The target is a RelE family toxin from a Nocardia type II toxin-antitoxin system: MKYRFEWDPAARRELRAIALADARRILLAITALGEDPYAPELDVRKLTGADELYRLLVGRFRVIYRVDNGILVILVVAVGWRRDIYRGL

The starting binder is a nanobody: EVQLVESGGGLVQTGDSLRLSCAASGSVDIGYYVAWFRQAPGKQRELVARVIGGGSPEYADFAKVRFTISRDTAKQTVYLQMSSLRPEDTAVYYCAVYQGIRTYWGQGTQVTVSS

Predicted starting complex, target first:
């Protein structure tokens, strides 16, 4: 695994509040970031410019993270329901 | 209002030591992800040191032996102890705090190291 993971305390609390089956799916999807956070098969989008802030979609959930290429760390900063899932209906 | 204020910079000679301070005010929490960066004239801003959570401090190669990051959560202050300073350490030094999706930056403190 090329990158190691760190979790902002808020993101840890958010993950714990999610049902176990969904949390497992989210964790499996996040593991793929560790191999290559830029892989084209990942549903990833950059949210801001130089801040290295990204969003990964996992079903109806959204994972927000930072990539630090200097020390090869992915920092998960938020996990929650994808608001856009319901807005598009 | 959130503010980070660096201090402790100045003009020193090669071989000297300095301790930089970064005072946090407002709702900024220095207890999780703090870092020091520097920017020399004509160069890009570069990482010096960081601490994430309860993990060990991480340093850029040029800082590993000579610099130490620490923090005092009671005083809401982050420190950078610099020793064996060299002219190539001349830069503006910035502290940063990453809190959720927000990044807080100070305005910087100048360190100048003469031969």
């Amino acid at each position: 695994m090329k990158y190691r993971f760190e979790w902002d305390p808020a993101a840890r609390r958010e993950l714990r509040a999610i049902a176990l089956a969904d949390a497992r799916r989210i964790l499996l999807a996040i593991t793929a970031l560790g191999e290559d956070p830029y892989a084209p098969e990942l549903d990833v989008r950059k949210l801001t410019g130089a801040d290295e802030l990204y969003r990964l979609l996992v079903g109806r959930f959204r994972v927000i993270y930072r990539v630090d290429n200097g020390i090869l760390v992915i920092l998960v900063v938020a996990v929650g329901w994808r608001r856009d899932i319901y807005r598009g209906l | 209002e959130v503010q980070l204020v660096e201090s402790g910079g100045g003009l020193v000679q090669t071989g000297d030591s300095l301790r930089l301070s970064c005072a946090a005010s407002g709702s900024v929490d220095i207890g999780y992800y703090v870092a020091w960066f520097r920017q020399a004239p004509g160069k890009q801003r570069e990482l010096v040191a960081r601490v994430i959570g309860g993990g060990s401090p991480e340093y850029a190669d040029f800082a590993k032996v000579r610099f130490t990051i620490s923090r005092d959560t009671a005083k809401q202050t982050v420190y950078l102890q610099m020793s064996s300073l060299r002219p190539e350490d001349t830069a503006v030094y910035y502290c940063a705090v990453y809190q959720g999706i927000r990044t807080y930056w100070g305005q910087g403190t100048q360190v100048t190291v003469s031969s």

Residues are numbered sequentially along each chain, not by an antibody scheme. All structures and binding effects described here are computed predictions, and none is an experimental measurement.

The site on the target centres on strands carrying the charged Arg4, Glu6, Arg66 and Asp68 and the hydrophobic Leu53, Ile64, Val73, Leu75, Val77 and Ala78. Around them lie the helical Pro9, Ala10 and Glu14 and the loop residues Asp8, Ile71 and Leu89.

The starting binder meets the target with all three complementarity-determining regions (CDRs). In CDR1, Tyr32 lies against target Trp7, Asp8, Pro9 and Leu75, while Tyr33 also touches Leu75. In CDR2, Arg50 and Glu58 form salt bridges with target Asp68 and Arg4, and Ile52 rests on Glu6. CDR3 gathers around target Arg66 and Asp8. Each design is compared with the reference, the best sequence so far, which is initially this nanobody.

The first design combines Y32Q in CDR1 with G100L in CDR3, and its predicted affinity for the target decreases. In the reference, the Tyr32 ring covers nonpolar surface and hydrogen-bonds to the backbone of target Trp7 and Asp8, while Gly100 bonds to Asp8 through its own backbone. The variant cannot be placed reliably on the target, so its contacts are unknown. Lost ring contact or a poorly fitting leucine could be responsible.

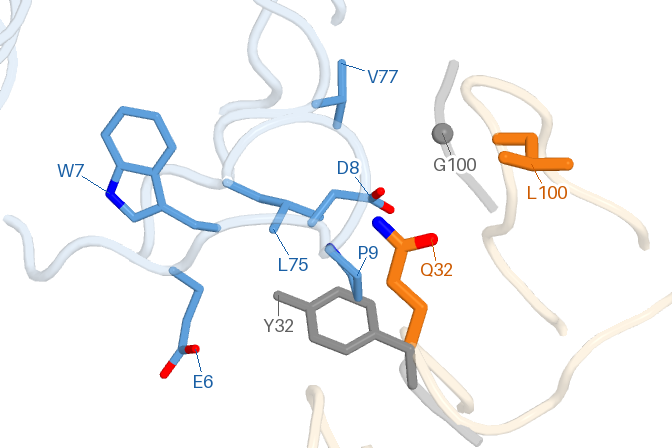
Y32Q and G100L laid onto the earlier pose near target Trp7, Asp8, Pro9 and Leu75, with old side chains gray, new ones orange and target residues blue. Here and below, any dashes link polar atoms that lie close in one sampled model; the text goes by what most predictions agree on, which may be fewer bonds.

If R50P and E58W are engineered into CDR2, the target is predicted to find the binder an essentially unchanged partner. The salt bridges to target Asp68 and Arg4 disappear. Pro50 keeps arginine's contact with target Ile71, and Trp58 lies against Arg4 and Ile71. The new packing may offset the lost charge pairs, or those pairs may contribute little. The reference stays.

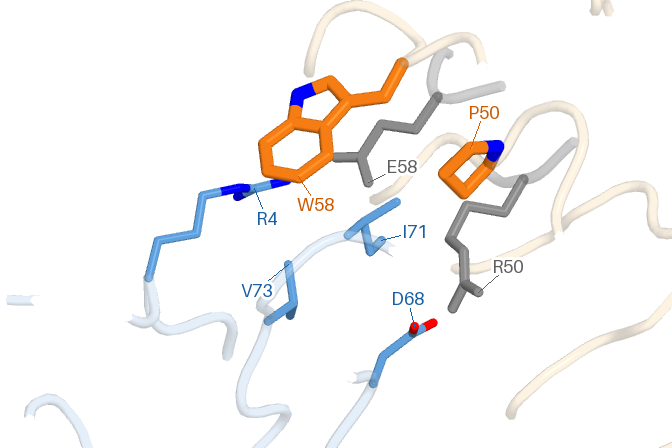
E58W and R50P beside target Arg4, Asp68, Ile71 and Val73.

Introducing E58M, Y98E and R102G lowers the binder's predicted affinity. These replacements remove the salt bridge to target Arg4, the Tyr98 ring that rests on target Arg66, and Arg102's faint contact with the same residue. Glutamate might seem a natural partner for Arg66, but no dependable pose emerges to show such a pairing.

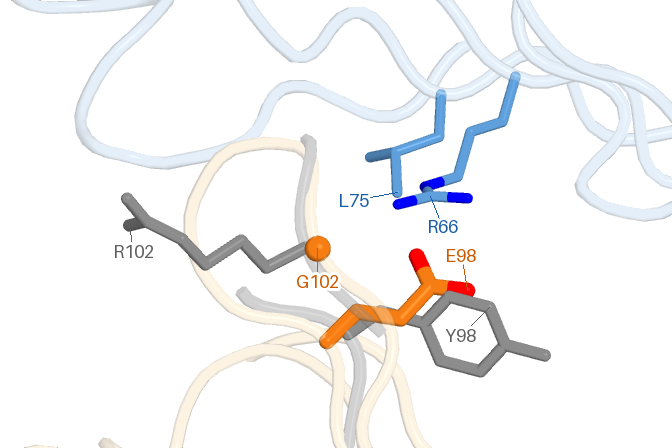
Y98E and R102G laid onto the earlier pose near target Arg66 and Leu75.

Y33F, Y98T and I101V together likely make a poorer binder than the reference. Each trims a contacting residue: Tyr33, on target Leu75, loses its hydroxyl; Tyr98, on target Arg66, loses its ring; and Ile101, whose backbone bonds to Arg66, loses a carbon. The pose is uncertain, so reduced packing is only a possible explanation.

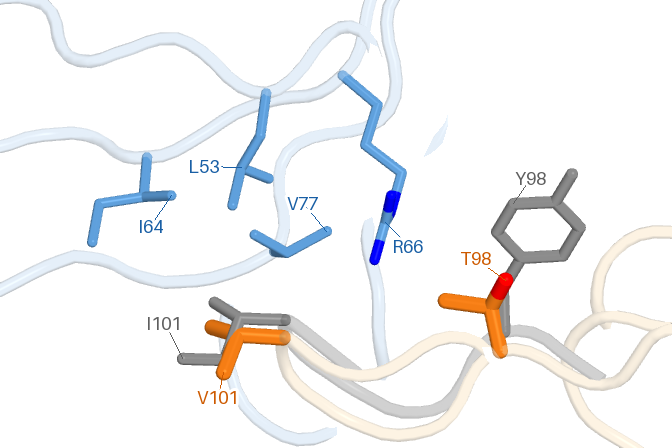
I101V and Y98T laid onto the earlier pose near target Leu53, Ile64, Arg66 and Val77.

Put simply, G54S, E58A and G100R are predicted to make the binder stick more tightly. Where Gly100 offers only a backbone bond to target Asp8, Arg100 keeps it, adds another to Arg66, lies along Ala10 and Leu89, bonds to the Val77 backbone and forms a salt bridge with Glu14. Arginine suits this spot, with a long stem for the nonpolar surface and a positive tip for the acid.

In CDR2, Ser54 just reaches target Glu6, and Ala58 gives up the Arg4 salt bridge for contact with Ile71. Elsewhere, binder Tyr33, Ile52 and Ile101 gain contacts with target Asp68, Val73 and Leu53, respectively, while Tyr32 and Thr103 lose hydrogen bonds to Trp7 and Arg66. Arg100 is a plausible main contributor, though it is not tested alone. All three replacements enter the reference.

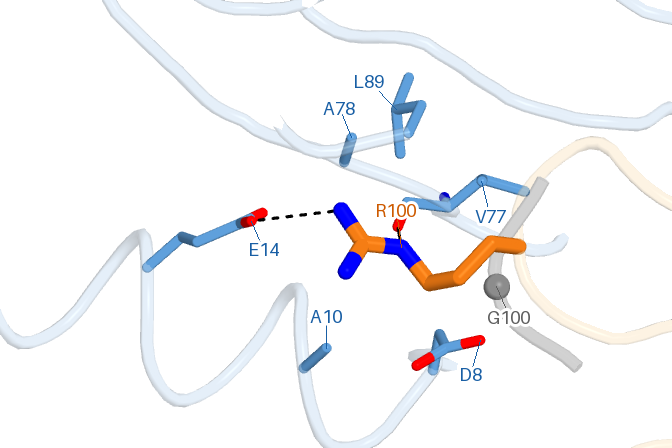
G100R among target Asp8, Ala10, Glu14, Val77 and Leu89.

Under R100G and I101F, predicted binding is worse, and the binder's position becomes uncertain. Glycine cannot reach target Glu14, and phenylalanine puts a rigid ring where Ile101 fits against target Leu53 and Leu89. Either could account for the decline.

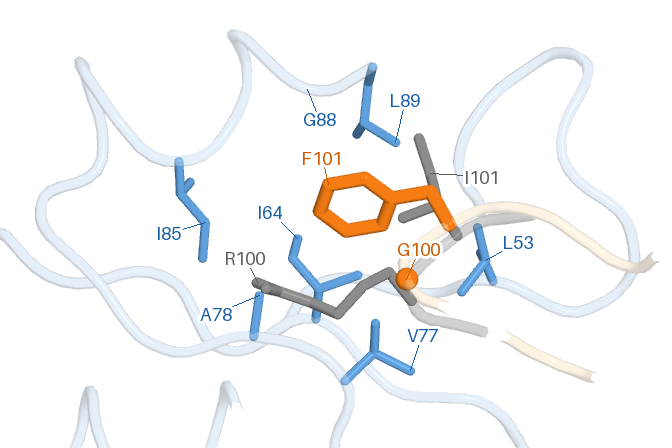
I101F and R100G near target Leu53, Ile64, Val77 and Leu89.

With Y32N and R50K, predicted affinity increases. Tyr32, by now simply resting on target Asp8 and Pro9, gives way to an amide that hydrogen-bonds to Asp8. Lys50 preserves the salt bridge with target Asp68 but drops arginine's packing against Asp68 and Ile71. Nearby, binder Ser54 gains a hydrogen bond to target Glu6, Ile52 meets Asp68, and Tyr33 trades its Asp68 bond for contact with Arg66. The smaller side chains may let these neighbours settle better. Both replacements are carried forward.

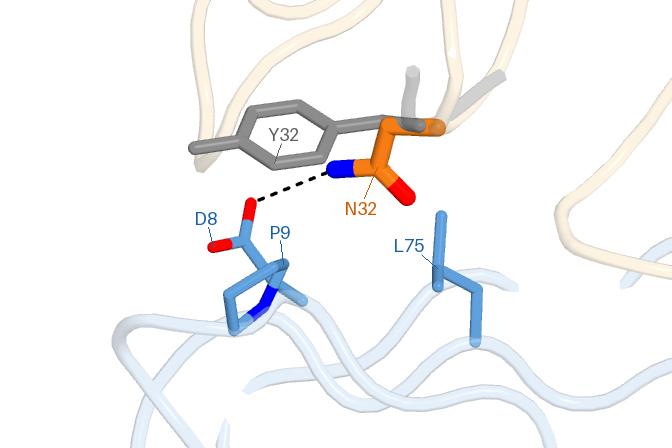
Y32N beside target Asp8, Pro9 and Leu75.

If R100G and R102K are built into this reference, the target is expected to find it a much looser partner. Gly100 retains the backbone bonds to target Asp8 and Arg66 but loses the contacts with Ala10, Glu14, Val77 and Leu89. Position 102 only grazes the target with either residue, which points to the missing Arg100 side chain as the likelier cause.

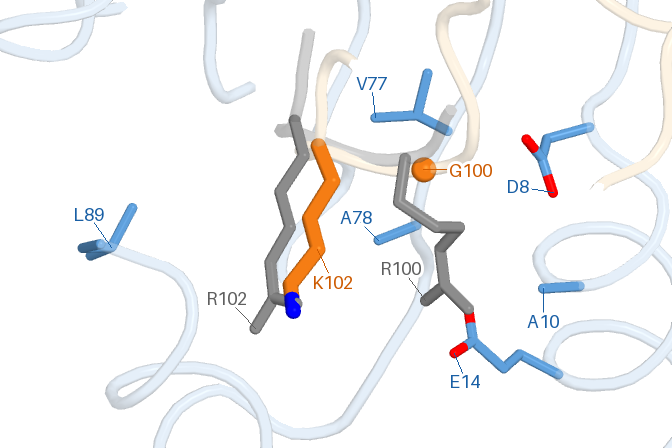
R100G and R102K with target Asp8, Ala10, Glu14, Val77 and Leu89.

Introducing D29L, I52N and I101E sharply lowers predicted affinity and leaves no trustworthy pose. Binder Asp29 is peripheral, just brushing target Pro9. Ile52, however, nestles among target Glu6, Asp68, Ile71, Val73 and Leu75, and Ile101 covers Leu53 and Leu89. Polar or charged groups are costly to bury against hydrophobic surface, which may explain the drop.

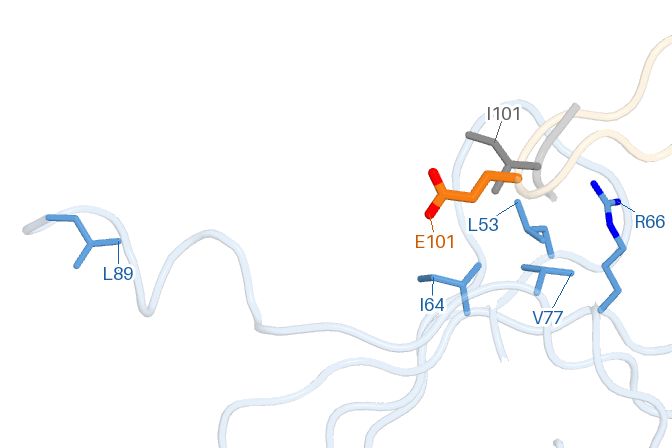
I101E near target Leu53, Ile64, Arg66, Val77 and Leu89.

N32I with G55A likely gives a better binder than the reference. Ile32 exchanges asparagine's hydrogen bond to target Asp8 for nonpolar contact with Pro9 and Leu75, a patch well matched to a branched hydrocarbon. In CDR2, Ala55 extends glycine's light touch on target Arg4 and Glu6 to Ile71 and Val73. Added hydrophobic contact at either position could help, and both replacements join the reference.

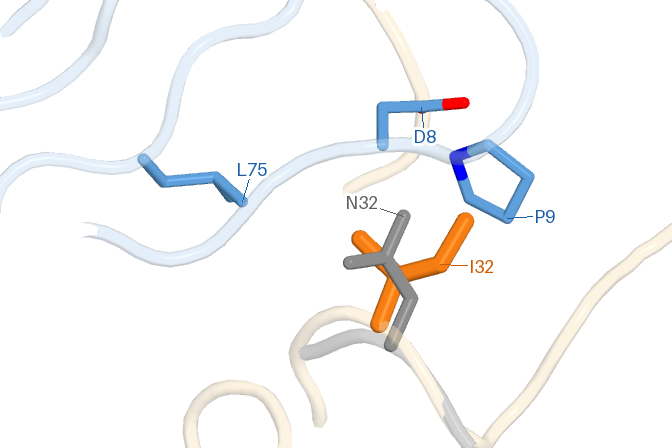
N32I beside target Asp8, Pro9 and Leu75.

G53H, Y98W and T103Y are predicted to make the binder stick far less tightly. Yet each larger residue gains contact: His53 presses on target Glu6, Trp98 reaches beyond Arg66 to Asp51 and Leu53, and Tyr103 touches and hydrogen-bonds to Arg66. Binder Tyr33 also regains its bond to target Asp68. Meanwhile, Ile52 leaves target Leu75 and Arg100 loses its backbone bond to Arg66. The added bulk may disturb the existing fit, although the contacts do not readily explain so large a decline.

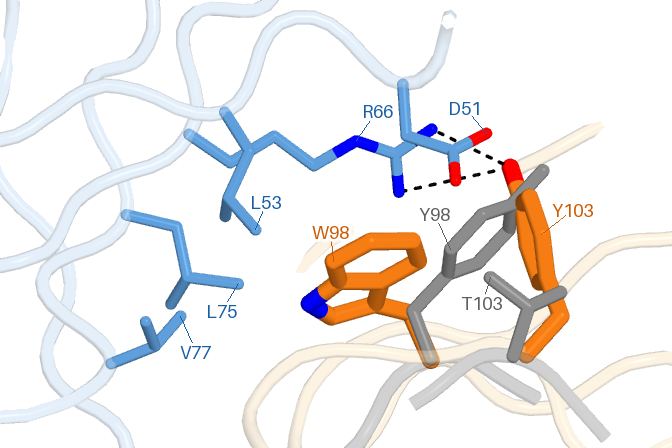
Y98W and T103Y near target Asp51, Leu53 and Arg66.

Under K50R and R100G, modelled binding is worse. Arg50 forms the same salt bridge to target Asp68 as lysine, and binder Ala58 picks up contact with target Ile71. Gly100 again keeps only backbone bonds, so the loss of arginine's reach to target Glu14 and its surroundings is the more evident explanation.

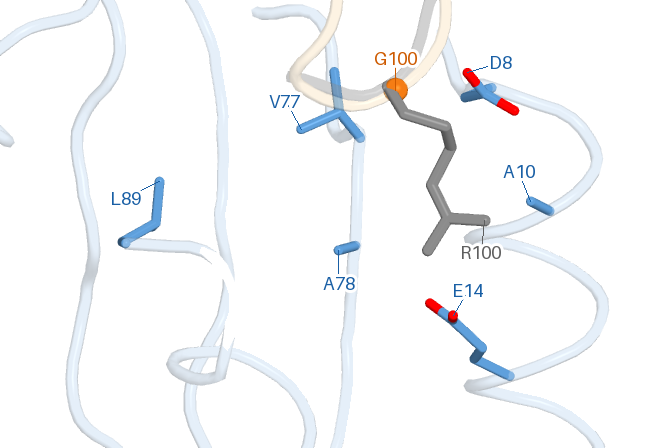
R100G with target Asp8, Ala10, Glu14, Val77 and Leu89.

With Y33W and Y98F, predicted affinity is roughly maintained. Trp33 keeps tyrosine's contacts with target Arg66 and Leu75 and adds Asp68. Phe98 still rests on Arg66, suggesting that the ring matters more there than the hydroxyl. Binder Arg100 gains packing against target Val77 but loses its Asp8 bond, and Ile52 slips off Glu6 and Leu75. Gains and losses may cancel, and the reference is unchanged.

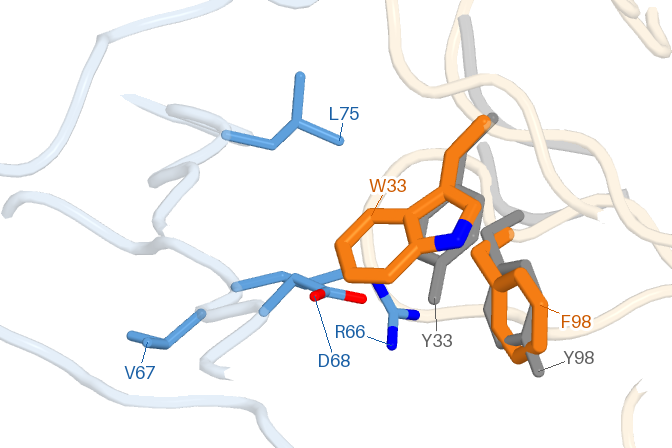
Y33W and Y98F beside target Arg66, Asp68 and Leu75.

If D29G and I101L are introduced, the target is predicted to find the binder a looser partner. Leu101 retains target Leu53 and Leu89 and even adds Ile64. In CDR1, however, Gly29 loses aspartate's slight contact with target Pro9, and Ile32 also comes away from Pro9. Glycine may loosen that loop, or leucine's different branching may fit less well; this design cannot distinguish the two.

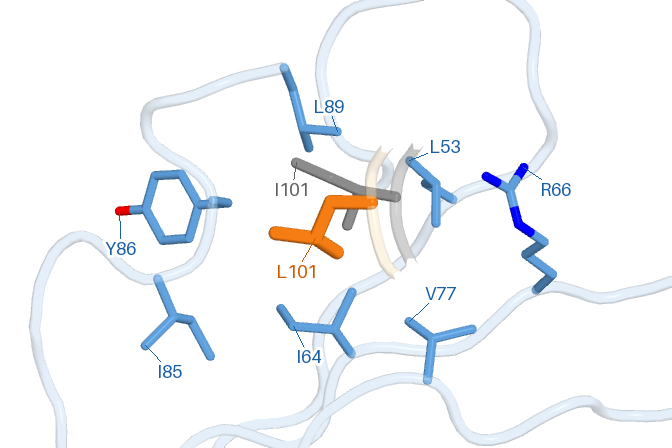
I101L among target Leu53, Ile64, Val77 and Leu89.

Introducing R100S and R102F lowers the computed affinity. Ser100 keeps only the backbone bond to target Asp8; it is uncharged and apparently too short to reach Glu14 or Leu89. Phe102, like the arginine it replaces, scarcely meets target Arg66 and offers no visible compensation.

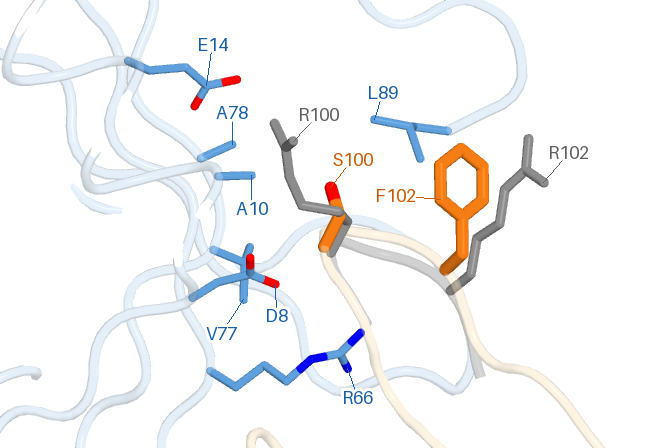
R100S and R102F with target Asp8, Ala10, Glu14, Arg66 and Leu89.

Y33L, I52R and R100H likely make a far poorer binder than the reference. Leucine removes the ring lying on target Arg66 and Leu75, and arginine brings a long, charged chain to Ile52's partly hydrophobic niche. Histidine is shorter than Arg100 and mostly neutral, making it a doubtful partner for target Glu14. With no reliable pose, these explanations remain tentative.

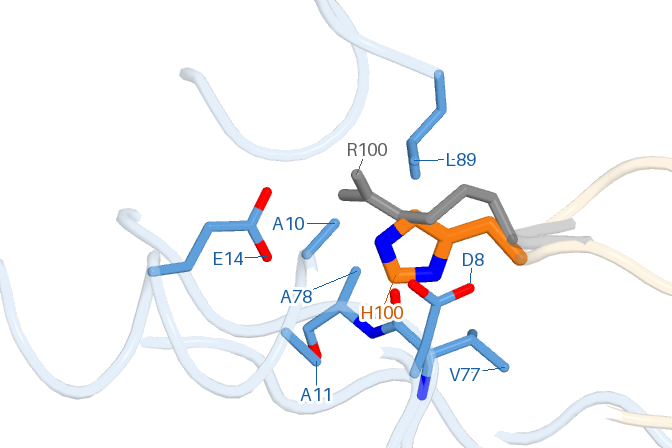
R100H laid onto the earlier pose near target Asp8, Ala10, Glu14, Val77 and Leu89.

R100G and R102K, now in a binder carrying Ile32 and Ala55, are predicted to make it stick less tightly. As before, Gly100 holds its backbone bonds to target Asp8 and Arg66 while the side-chain contacts vanish, and Lys102 stays marginal. The decline is less severe than with the same pair earlier, for reasons these contacts do not reveal.

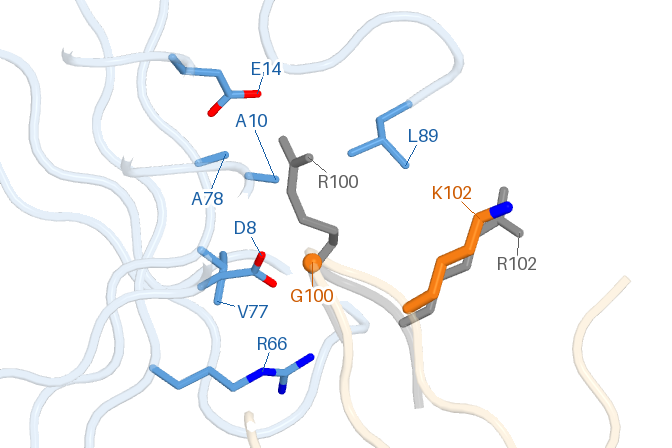
R100G and R102K with target Asp8, Glu14, Arg66, Val77 and Leu89.

Under D29E, Y98R and I101G, predicted binding is far worse, and the complex has no well-defined arrangement. The first replacement is a mild one at the rim, near target Pro9. The others put a positive charge where a ring lay on target Arg66 and strip away the side chain covering target Leu53 and Leu89. Repulsion and lost packing are both plausible causes.

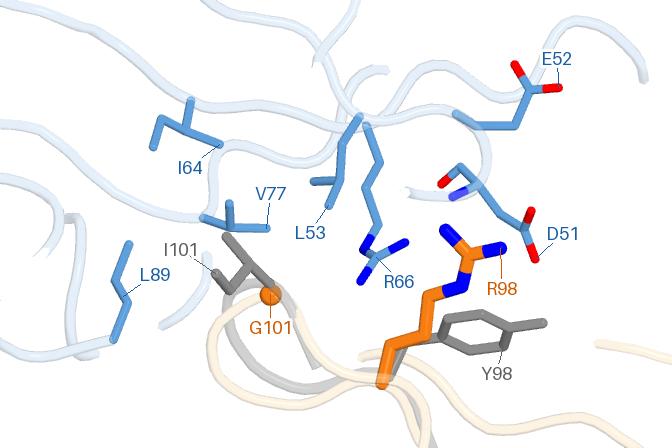
I101G and Y98R laid onto the earlier pose near target Leu53, Ile64, Arg66 and Leu89.

With I32Y, K50R and R100G, all returns to starting residues, predicted affinity decreases greatly. Tyr32 touches target Pro9 but misses Leu75, Arg50 keeps the Asp68 salt bridge, and Gly100 retains only its Asp8 bond. The fall is larger than with K50R and R100G alone, suggesting that isoleucine suits position 32 better than tyrosine in this setting.

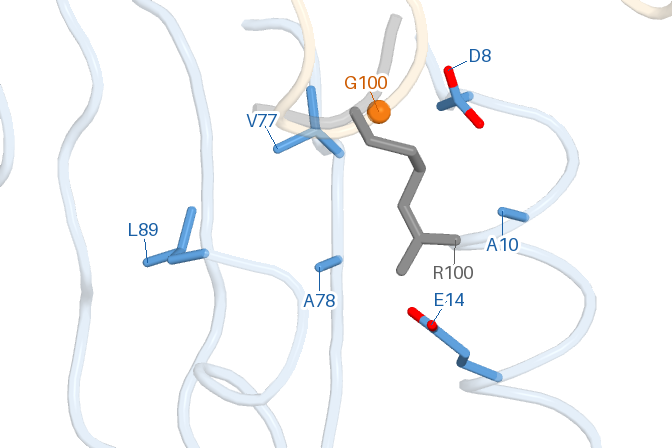
R100G beside target Asp8, Ala10, Glu14, Val77 and Leu89.

The best design overall carries Y32I, R50K, G54S, G55A, E58A and G100R. It is predicted to bind far better than the starting nanobody, and its interface is modelled with confidence.

Its sequence is: EVQLVESGGGLVQTGDSLRLSCAASGSVDIGIYVAWFRQAPGKQRELVAKVIGSASPAYADFAKVRFTISRDTAKQTVYLQMSSLRPEDTAVYYCAVYQRIRTYWGQGTQVTVSS

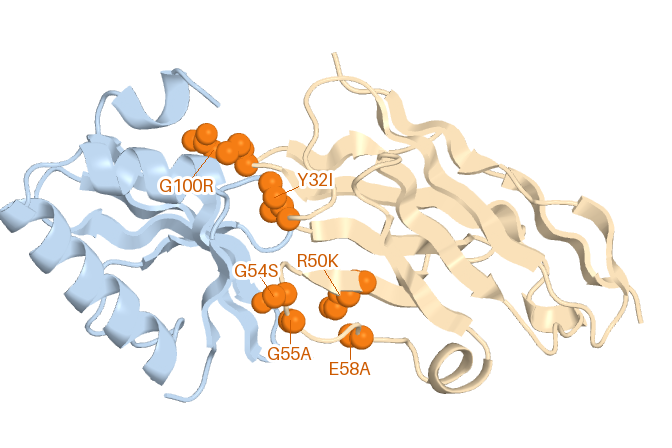
The whole final complex, with the target pale blue, the binder pale orange and side chains that differ from the start as orange spheres.

Against this target, the predictions most consistently favor arginine at binder position 100, long enough to cross target Ala10 and Leu89, bond to the Val77 backbone and pair with Glu14. Every design that replaces it fares worse, although each also carries other replacements. The predictions also favor isoleucine at three positions: 32 against target Pro9 and Leu75, 52 against Ile71, Val73 and Leu75, and 101 against Leu53 and Leu89.

Aromatic rings suit binder positions 33 and 98 beside target Arg66, with tryptophan at 33 and phenylalanine at 98 tolerated together. In CDR2, the favored design has lysine at 50 for target Asp68, serine at 54 for Glu6, and alanines at 55 and 58; the salt bridge to target Arg4 appears dispensable. The predictions argue against shortening residue 100, placing polar or charged groups at 52 or 101, removing the ring at 98, and adding bulk at 53, 98 and 103 together, even when that bulk makes new contacts.